The target was a putative acetyltransferase from Paenibacillaceae.

Target sequence: MILAYITAFEEKDYDKLVRIWYEAVRRTHYFLKEEDFEFFHQFVKGGALRTSELWVEMNAGDEVIGFMGLEGSKIATLFVDPDHFGKGVGRRFIRHAEILKGSHLQVDVNEQNEGALQFYLRCGFVPIGRSERDDSGKLYPLVHLEMNPSCG

Starting binder sequence: MRERLRLLLERLLEKAAELERESESPEIRFAAKTFQKMIERGANAEILMEFFINFLENFLDEEERERHEEIFEEIIELLEEIFDEEEEEEEEER

Predicted complex (target, then binder):
Amino acid sequence: MILAYITAFEEKDYDKLVRIWYEAVRRTHYFLKEEDFEFFHQFVKGGALRTSELWVEMNAGDEVIGFMGLEGSKIATLFVDPDHFGKGVGRRFIRHAEILKGSHLQVDVNEQNEGALQFYLRCGFVPIGRSERDDSGKLYPLVHLEMNPSCG
Amino acid sequence: MRERLRLLLERLLEKAAELERESESPEIRFAAKTFQKMIERGANAEILMEFFINFLENFLDEEERERHEEIFEEIIELLEEIFDEEEEEEEEER
């Protein structure tokens, strides 16, 4: 029996990451206007996940069930296949990020995504700031979180 | 040949940054910033062209395309040159 494990992203799996993004965002980001969802979906389909260092979790059946993108110590993306919610995938990615980049991690979370916000708070992240607009300039406020901000 | 590829990638990055600075459209600025990050991460020309063409086809109205036409054409030309350089490099390393 092969247990779930995290490994480096391979290009053959990109479409699977897009599908996971789509399903996860549909379930967790219901506050997005349809045109904004389509805008982000087209960026992701076009390759935008490749802006970061990508890691995937494989289950026992060698299916990709989640992914994380890192930009240095910042978690740029973290998405889990909704069929695998509640199985510790997200926390395993956080531990992986700590091993790779140290314990001082950053993440930005949509303020309206209460589930993700609570997840990061339980993992030890604390709010350090807020922006009214997301990185694309759209009115989706972000909460800026850090884990172990020992220098400040 | 390796030097030529590096110079082309530097020019591509400069043009993407120019697009980001000159556009008043948040969507174009975001796309240009995304493109710059992909270049910095070492995405090959095929991947970069796919992203850029998808952006041009799906997100710009005619006025925006005309406003930035020269920069878009320069980016496409650079991507074509980079693609050719990457293919030549792979053949020489066999």
């Amino acid at each position: 029996m092969i247990l779930a494990y995290i490994t480096a992203f391979e290009e053959k799996d990109y479409d699977k990451l897009v599908r996971i993004w789509y399903e996860a965002v549909r379930r967790t980001h219901y506050f997005l206007k349809e045109e904004d969802f389509e805008f982000f979906h087209q960026f992701v389909k076009g390759g935008a996940l490749r802006t970061s260092e990508l890691w995937v979790e494989m289950n026992a059946g060698d299916e990709v069930i989640g992914f994380m993108g890192l930009e240095g110590s910042k978690i740029a993306t973290l998405f889990v296949d909704p069929d695998h919610f509640g199985k510790g995938v997200g926390r395993r990615f956080i531990r992986h990020a700590e091993i790779l980049k140290g314990s001082h991690l950053q993440v930005d979370v949509n303020e309206q995504n209460e589930g993700a916000l609570q997840f990061y708070l339980r993992c030890g992240f604390v709010p350090i700031g807020r922006s009214e607009r997301d990185d694309s300039g759209k009115l989706y406020p972000l909460v800026h979180l850090e884990m172990n901000p020992s220098c400040g | 040949m390796r030097e030529r590829l590096r110079l082309l990638l530097e020019r591509l990055l400069e043009k993407a940054a120019e697009l980001e600075r000159e556009s008043e459209s948040p969507e174009i600025r975001f796309a240009a910033k995304t493109f710059q990050k992909m270049i910095e991460r070492g995405a090959n020309a095929e991947i970069l062209m796919e992203f850029f063409i998808n952006f041009l086809e799906n997100f710009l109205d005619e006025e925006e395309r005309e406003r930035h036409e020269e920069i878009f054409e320069e980016i496409i030309e650079l991507l074509e040159e980079i693609f050719d350089e990457e293919e030549e490099e792979e053949e020489e390393e066999r």

All structures and outcomes described here were predicted by computer, and none was measured in a laboratory.

## Design 1

The starting binder, the first template, received two mutations: A to S at position 31 and F to G at position 59. A31 had rested against target F43, and F59 against target F39, Q42 and F43. The design ranked lower and was set aside. S31 still met target F43, but G59 made no lasting contact, and binder N54 lost its hydrogen bond to the target's Q42 backbone. A hydroxyl beside an aromatic ring, or a loop loosened by glycine, may have been responsible.

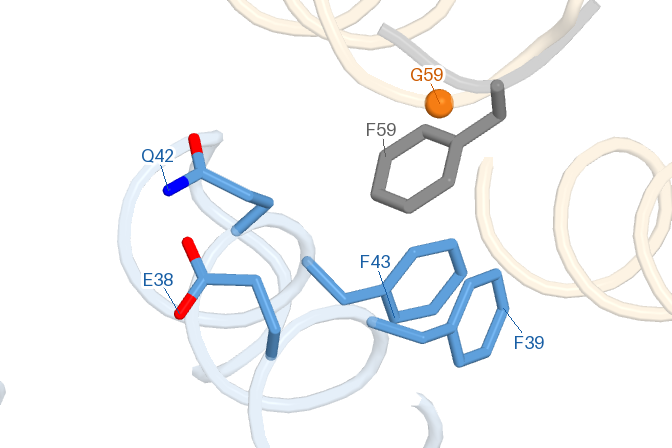
F to G at position 59 near target F39, Q42 and F43, with the old side chain gray, the new residue orange and the target blue. Dashes in these pictures mark polar contacts in a single prediction; the text follows the consensus of the predictions, so the two can differ.

## Design 2

The mutations were A to G at position 31, K to F at 37, E to Q at 50 and F to L at 59. Alongside the A31 and F59 contacts, binder K37 had touched target T51 and formed a salt bridge with E71, while binder E50 had grazed target G46. Predicted affinity decreased sharply. L59 preserved the old contacts and G31 only brushed target F43. F37 still touched target T51 but could not pair with E71, a plausible source of the penalty.

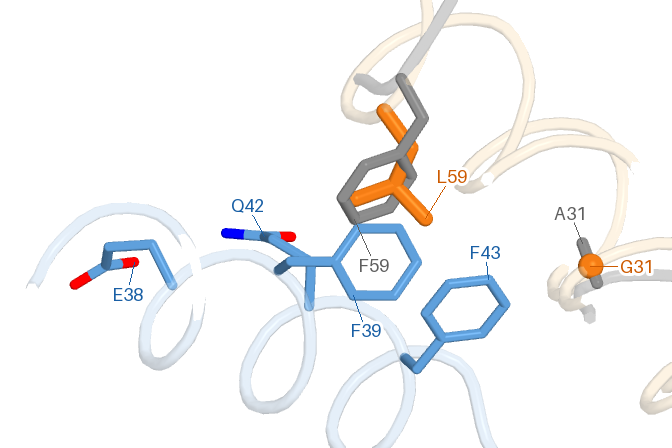
F to L at position 59 and A to G at 31, beside target F39, Q42 and F43.

## Design 3

This design combined F to K at position 30, A to S at 31, F to Y at 51 and N to K at 54. F30 had nestled among target F39, F43, D135 and S136, and F51 against target F43, G46 and A48. It ranked far lower than the template. The binder could not be placed reliably, leaving its new contacts unknown. Adding charge and polarity opposite the target's phenylalanines probably disrupted hydrophobic packing.

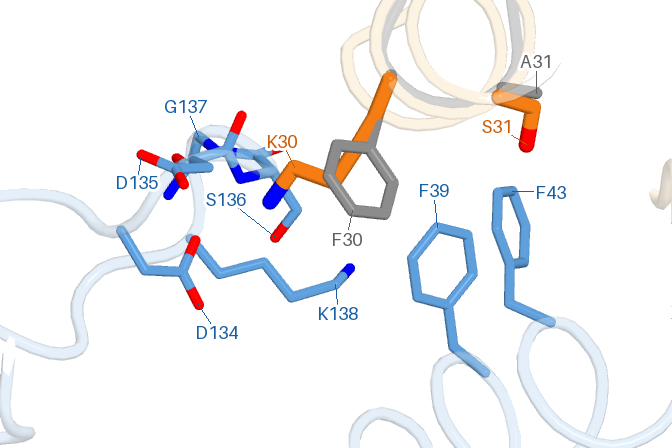
F to K at position 30 and A to S at 31, overlaid on the template's pose near target F39, F43, D135 and S136.

## Design 4

Next came P to S at position 26 and I to N at 47. P26 had skimmed target S136, and I47 had leaned on target R50. The predicted effect was positive, and this design became the template. Both new residues kept those contacts, while binder R41 gained a hydrogen bond to the target's S52 backbone. An amide may have suited the charged target R50 better than a hydrocarbon, although removing proline from the binder's second helix could also have mattered.

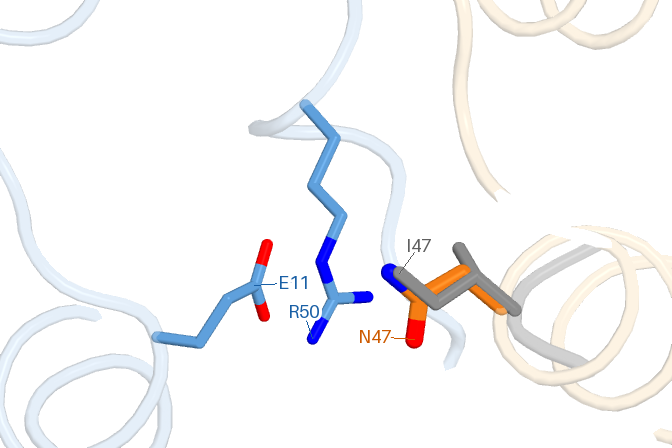
I to N at position 47, with target E11 and R50.

## Design 5

The new template was given F to A at position 30, R to H at 41, F to L at 51 and N to H at 58. Both phenylalanines had contacted target F43, R41 had stretched along target T51, S52 and E53, and N58 had grazed target Q42. Predicted affinity was much lower. A30 reached only target S136, H41 only target T51, and L51 only target F43. New hydrogen bonds to target T51 and Q42 apparently could not repay the lost packing.

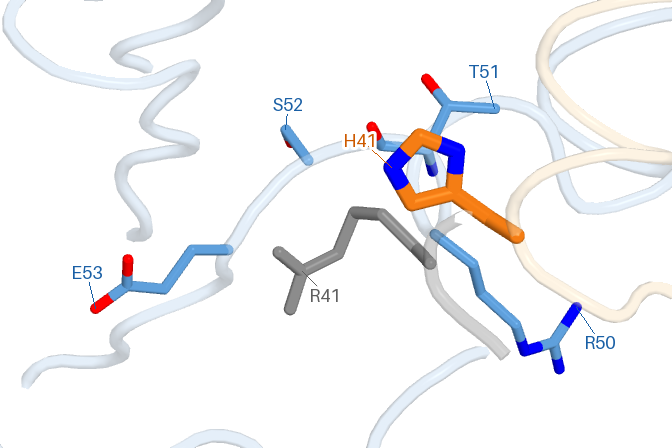
R to H at position 41, alongside target R50, T51, S52 and E53.

## Design 6

Four mutations were made: T to I at position 34, Q to R at 36, A to V at 43 and N to Y at 58. T34 had sat against target F43 and A48, and N58 had just reached target Q42; binder Q36 and A43 had no stable partners. Predicted affinity increased, and all four were carried into the next template.

I34 added a contact with target T51, the loop residue V43 reached target R50, and Y58 settled against target Q42. Binder R36 stayed off the interface. Larger, more hydrophobic side chains probably filled the interface better, though no single mutation could be credited.

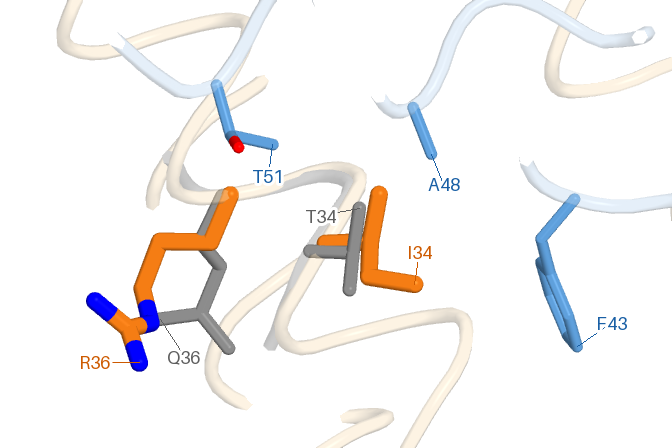
T to I at position 34 and Q to R at 36, with target F43, A48 and T51.

## Design 7

This variant carried M to Q at position 38, E to K at 50, F to M at 51 and N to Q at 54. M38 had covered target G47, R50 and T51. The others, in the third helix, had bordered target G46, with F51 also meeting target F43. The design ranked lower, even though Q38 formed hydrogen bonds to target G47 and T51, and Q54 to target Q42. Polar groups must shed water to make such bonds, which may have made them a poor trade for hydrophobic packing.

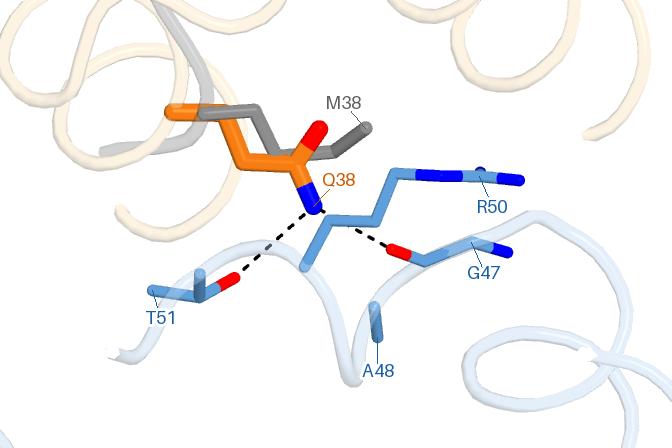
M to Q at position 38, among target G47, A48, R50 and T51.

## Design 8

The binder's third helix took N to E at position 47 and F to W at 51. N47 had touched target R50, and F51 target F43 and G46. The predicted effect was strongly negative. E47 formed a salt bridge with target R50 but also approached target E11, and binder M38 lost contact with that arginine. W51 additionally reached target A48. Repulsion between the glutamates, the bulk of tryptophan, or both could have outweighed the gains.

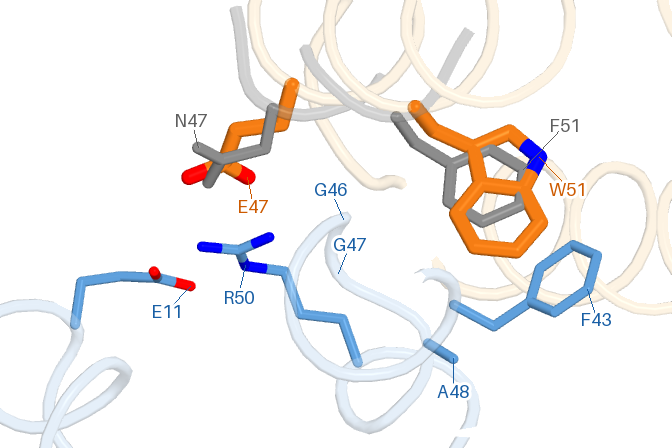
F to W at position 51 and N to E at 47, near target E11, F43, G46 and R50.

## Design 9

Here the mutations were F to M at position 30, V to S at 43, N to S at 47 and N to D at 54. F30 had met the target's F39 and F43 rings, V43 and N47 target R50, and N54 target G46. Predicted affinity decreased greatly. M30 exchanged target D135 for F40, while the other new residues scarcely reached their partners. Looser packing around target R50 and G46 probably added to the loss of the ring.

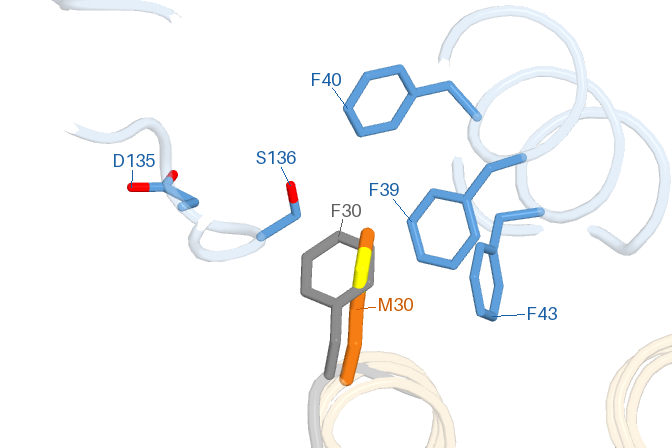
F to M at position 30, amid target F39, F40, F43, D135 and S136.

## Design 10

The template received A to G at position 31, K to R at 33, F to A at 59 and E to K at 69. A31 and F59 had shared target F43, K33 had hydrogen-bonded to the target's D135 backbone, and binder E69 had lain off the interface. Predicted affinity was essentially unchanged, and the template was retained. R33 kept the bond, A59 touched only target F43, and G31 just grazed it. The ring at binder position 59 therefore seemed dispensable, at least in this combination.

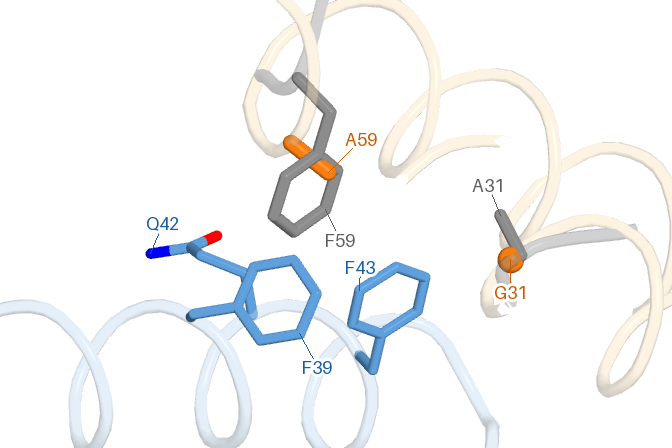
F to A at position 59 and A to G at 31, facing target F39, Q42 and F43.

## Design 11

Two binder residues that had pressed on target F43 were mutated together: F to H at position 30 and F to D at 51. This design ranked far lower. H30 kept its partners apart from target D135, whereas D51 left target F43 and touched only G46. Binder I34 also lost target T51. A polar ring and a carboxylate were probably poor covers for this hydrophobic surface.

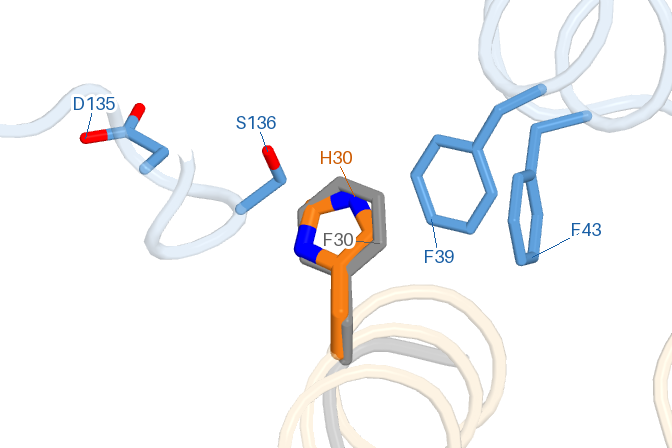
F to H at position 30, next to target F39, F43, D135 and S136.

## Design 12

K to R at position 33 was paired with F to M at 52. K33 had bonded to the target's D135 backbone, while binder F52 had no consistent target contact. The predicted effect was neutral, and neither mutation was kept. R33 made the same hydrogen bond and M52 remained uninvolved, suggesting that either long, basic side chain could serve at position 33.

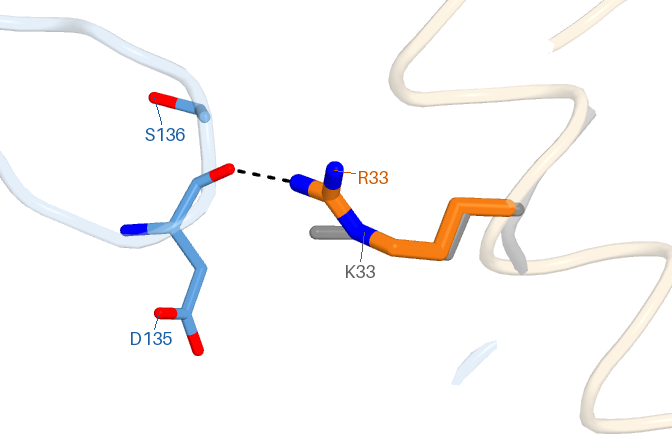
K to R at position 33, beside target D135 and S136.

## Design 13

The mutations were K to Y at position 33, F to Y at 51, F to R at 55 and F to T at 59. K33 had engaged target D135, and all three phenylalanines target F43. Predicted affinity was far lower. Y33 lost the backbone hydrogen bond and T59 disengaged, while Y51 and R55 lay against target F43. Binder I34 and M38 lost contacts too, so polar groups around that ring may have disturbed neighboring packing.

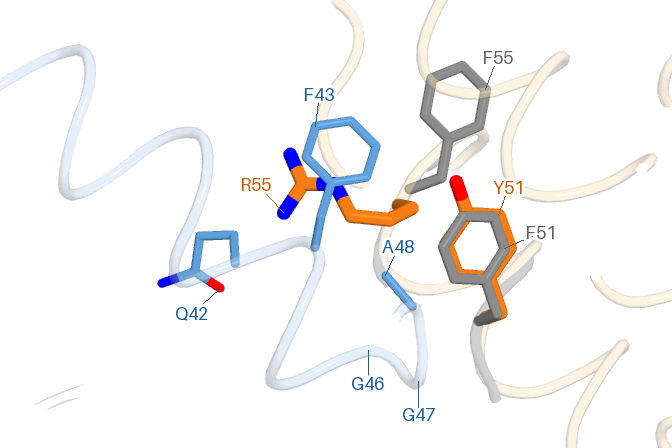
F to Y at position 51 and F to R at 55, with target Q42, F43 and G46.

## Design 14

This design introduced E to T at position 27, F to Y at 30, M to A at 38 and N to T at 47. E27 and F30 had both touched target F39, and M38 and N47 target R50. A large decrease in predicted affinity followed. Y30 and T47 held the old contacts, but T27 only skimmed the target and A38 lost target G47 and R50. Binder K37 and R41 also slipped off target T51. The gap left by methionine, or burial of the tyrosine hydroxyl, may have been costly.

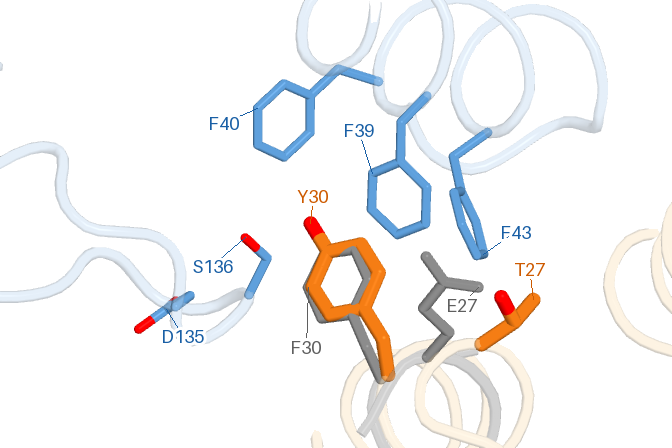
F to Y at position 30 and E to T at 27, near target F39, F40, F43 and S136.

## Design 15

F to Q at position 30 was joined by R to S at 41, F to V at 51 and F to W at 59. The phenylalanines had surrounded target F43, and R41 had spanned target T51 to E53. The result ranked much lower, and the binder shifted on the target. Q30 hydrogen-bonded to target S136 but left F43, S41 kept only target T51, and W59 lay on target E35, E38 and F39. Dismantling the aromatic cluster had probably removed an anchor.

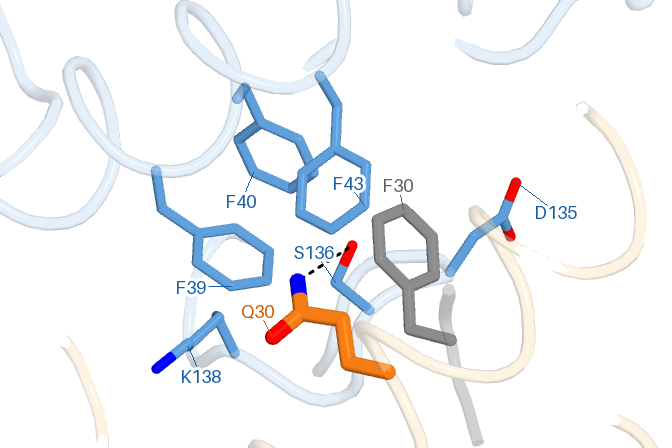
F to Q at position 30, with target F39, F43, D135 and S136.

## Design 16

Two acidic binder residues were replaced: D to S at position 61, in a loop, and E to Q at 87, in the fourth helix. Neither had made a persistent target contact. The design ranked about level with the template, which stayed in place. The new residues also remained clear of the target, so these charges appeared to matter little.

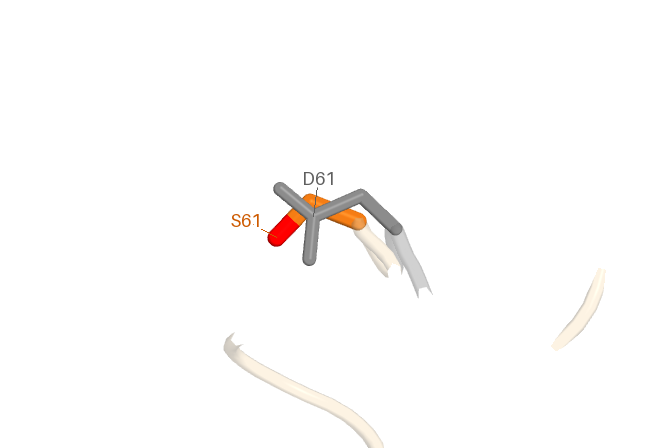
D to S at position 61, with no target residue near enough to show.

## Design 17

The template took F to Y at position 30, N to T at 47, F to L at 51 and N to Y at 54. F30 and F51 had contacted target F43, N47 target R50, and N54 target G46. The predicted effect was large and negative. Y30, T47 and Y54 retained their partners, but L51 no longer reached target F43. That loss was a likely contributor; the contacts did not reveal whether the hydroxyl of Y30 added to it.

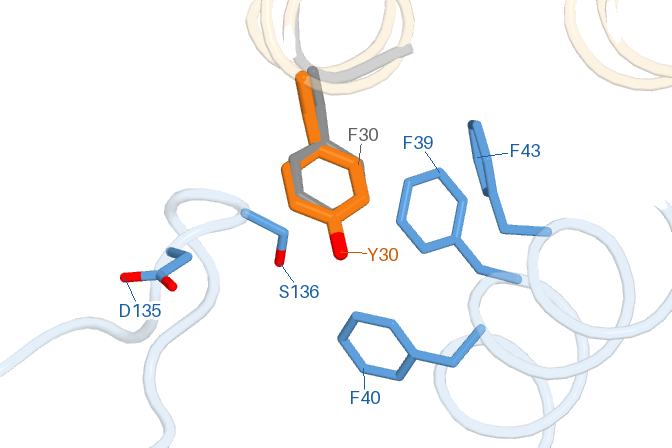
F to Y at position 30, among target F39, F40, F43, D135 and S136.

## What the predictions favored

Design 6 was the best overall and ranked far higher than the starting binder. It carried P to S at position 26, T to I at 34, Q to R at 36, A to V at 43, I to N at 47 and N to Y at 58.

Final sequence: MRERLRLLLERLLEKAAELERESESSEIRFAAKIFRKMIERGVNAENLMEFFINFLEYFLDEEERERHEEIFEEIIELLEEIFDEEEEEEEEER

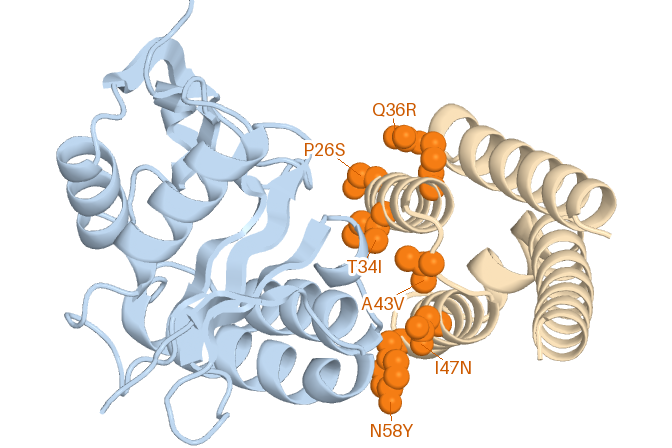
The final complex, with the target pale blue, the binder pale orange and side chains differing from the start as orange spheres.

The predictions favored a hydrophobic cluster around target F43, built from binder F30, I34, F51 and F55, with F30 also covering target F39. Every design that replaced F30 or F51 ranked lower, even with another aromatic residue, although other mutations always came along.

Around this center, the favored binder placed nonpolar M38 and V43 and neutral N47 against target R50, N54 against target G46, and Y58 against target Q42. Long basic side chains suited binder positions 33, 37 and 41, reaching the target's D135 backbone, E71, and T51 to E53, respectively. Alanine at binder position 59 was tolerated in one combination, as were several mutations away from the interface.

The predictions argued against polar or charged groups in the aromatic cluster, shorter side chains at binder positions 38 and 41, an acid near target E11, and loss of the salt bridge to target E71. Extra hydrogen bonds did not rescue designs that gave up hydrophobic packing.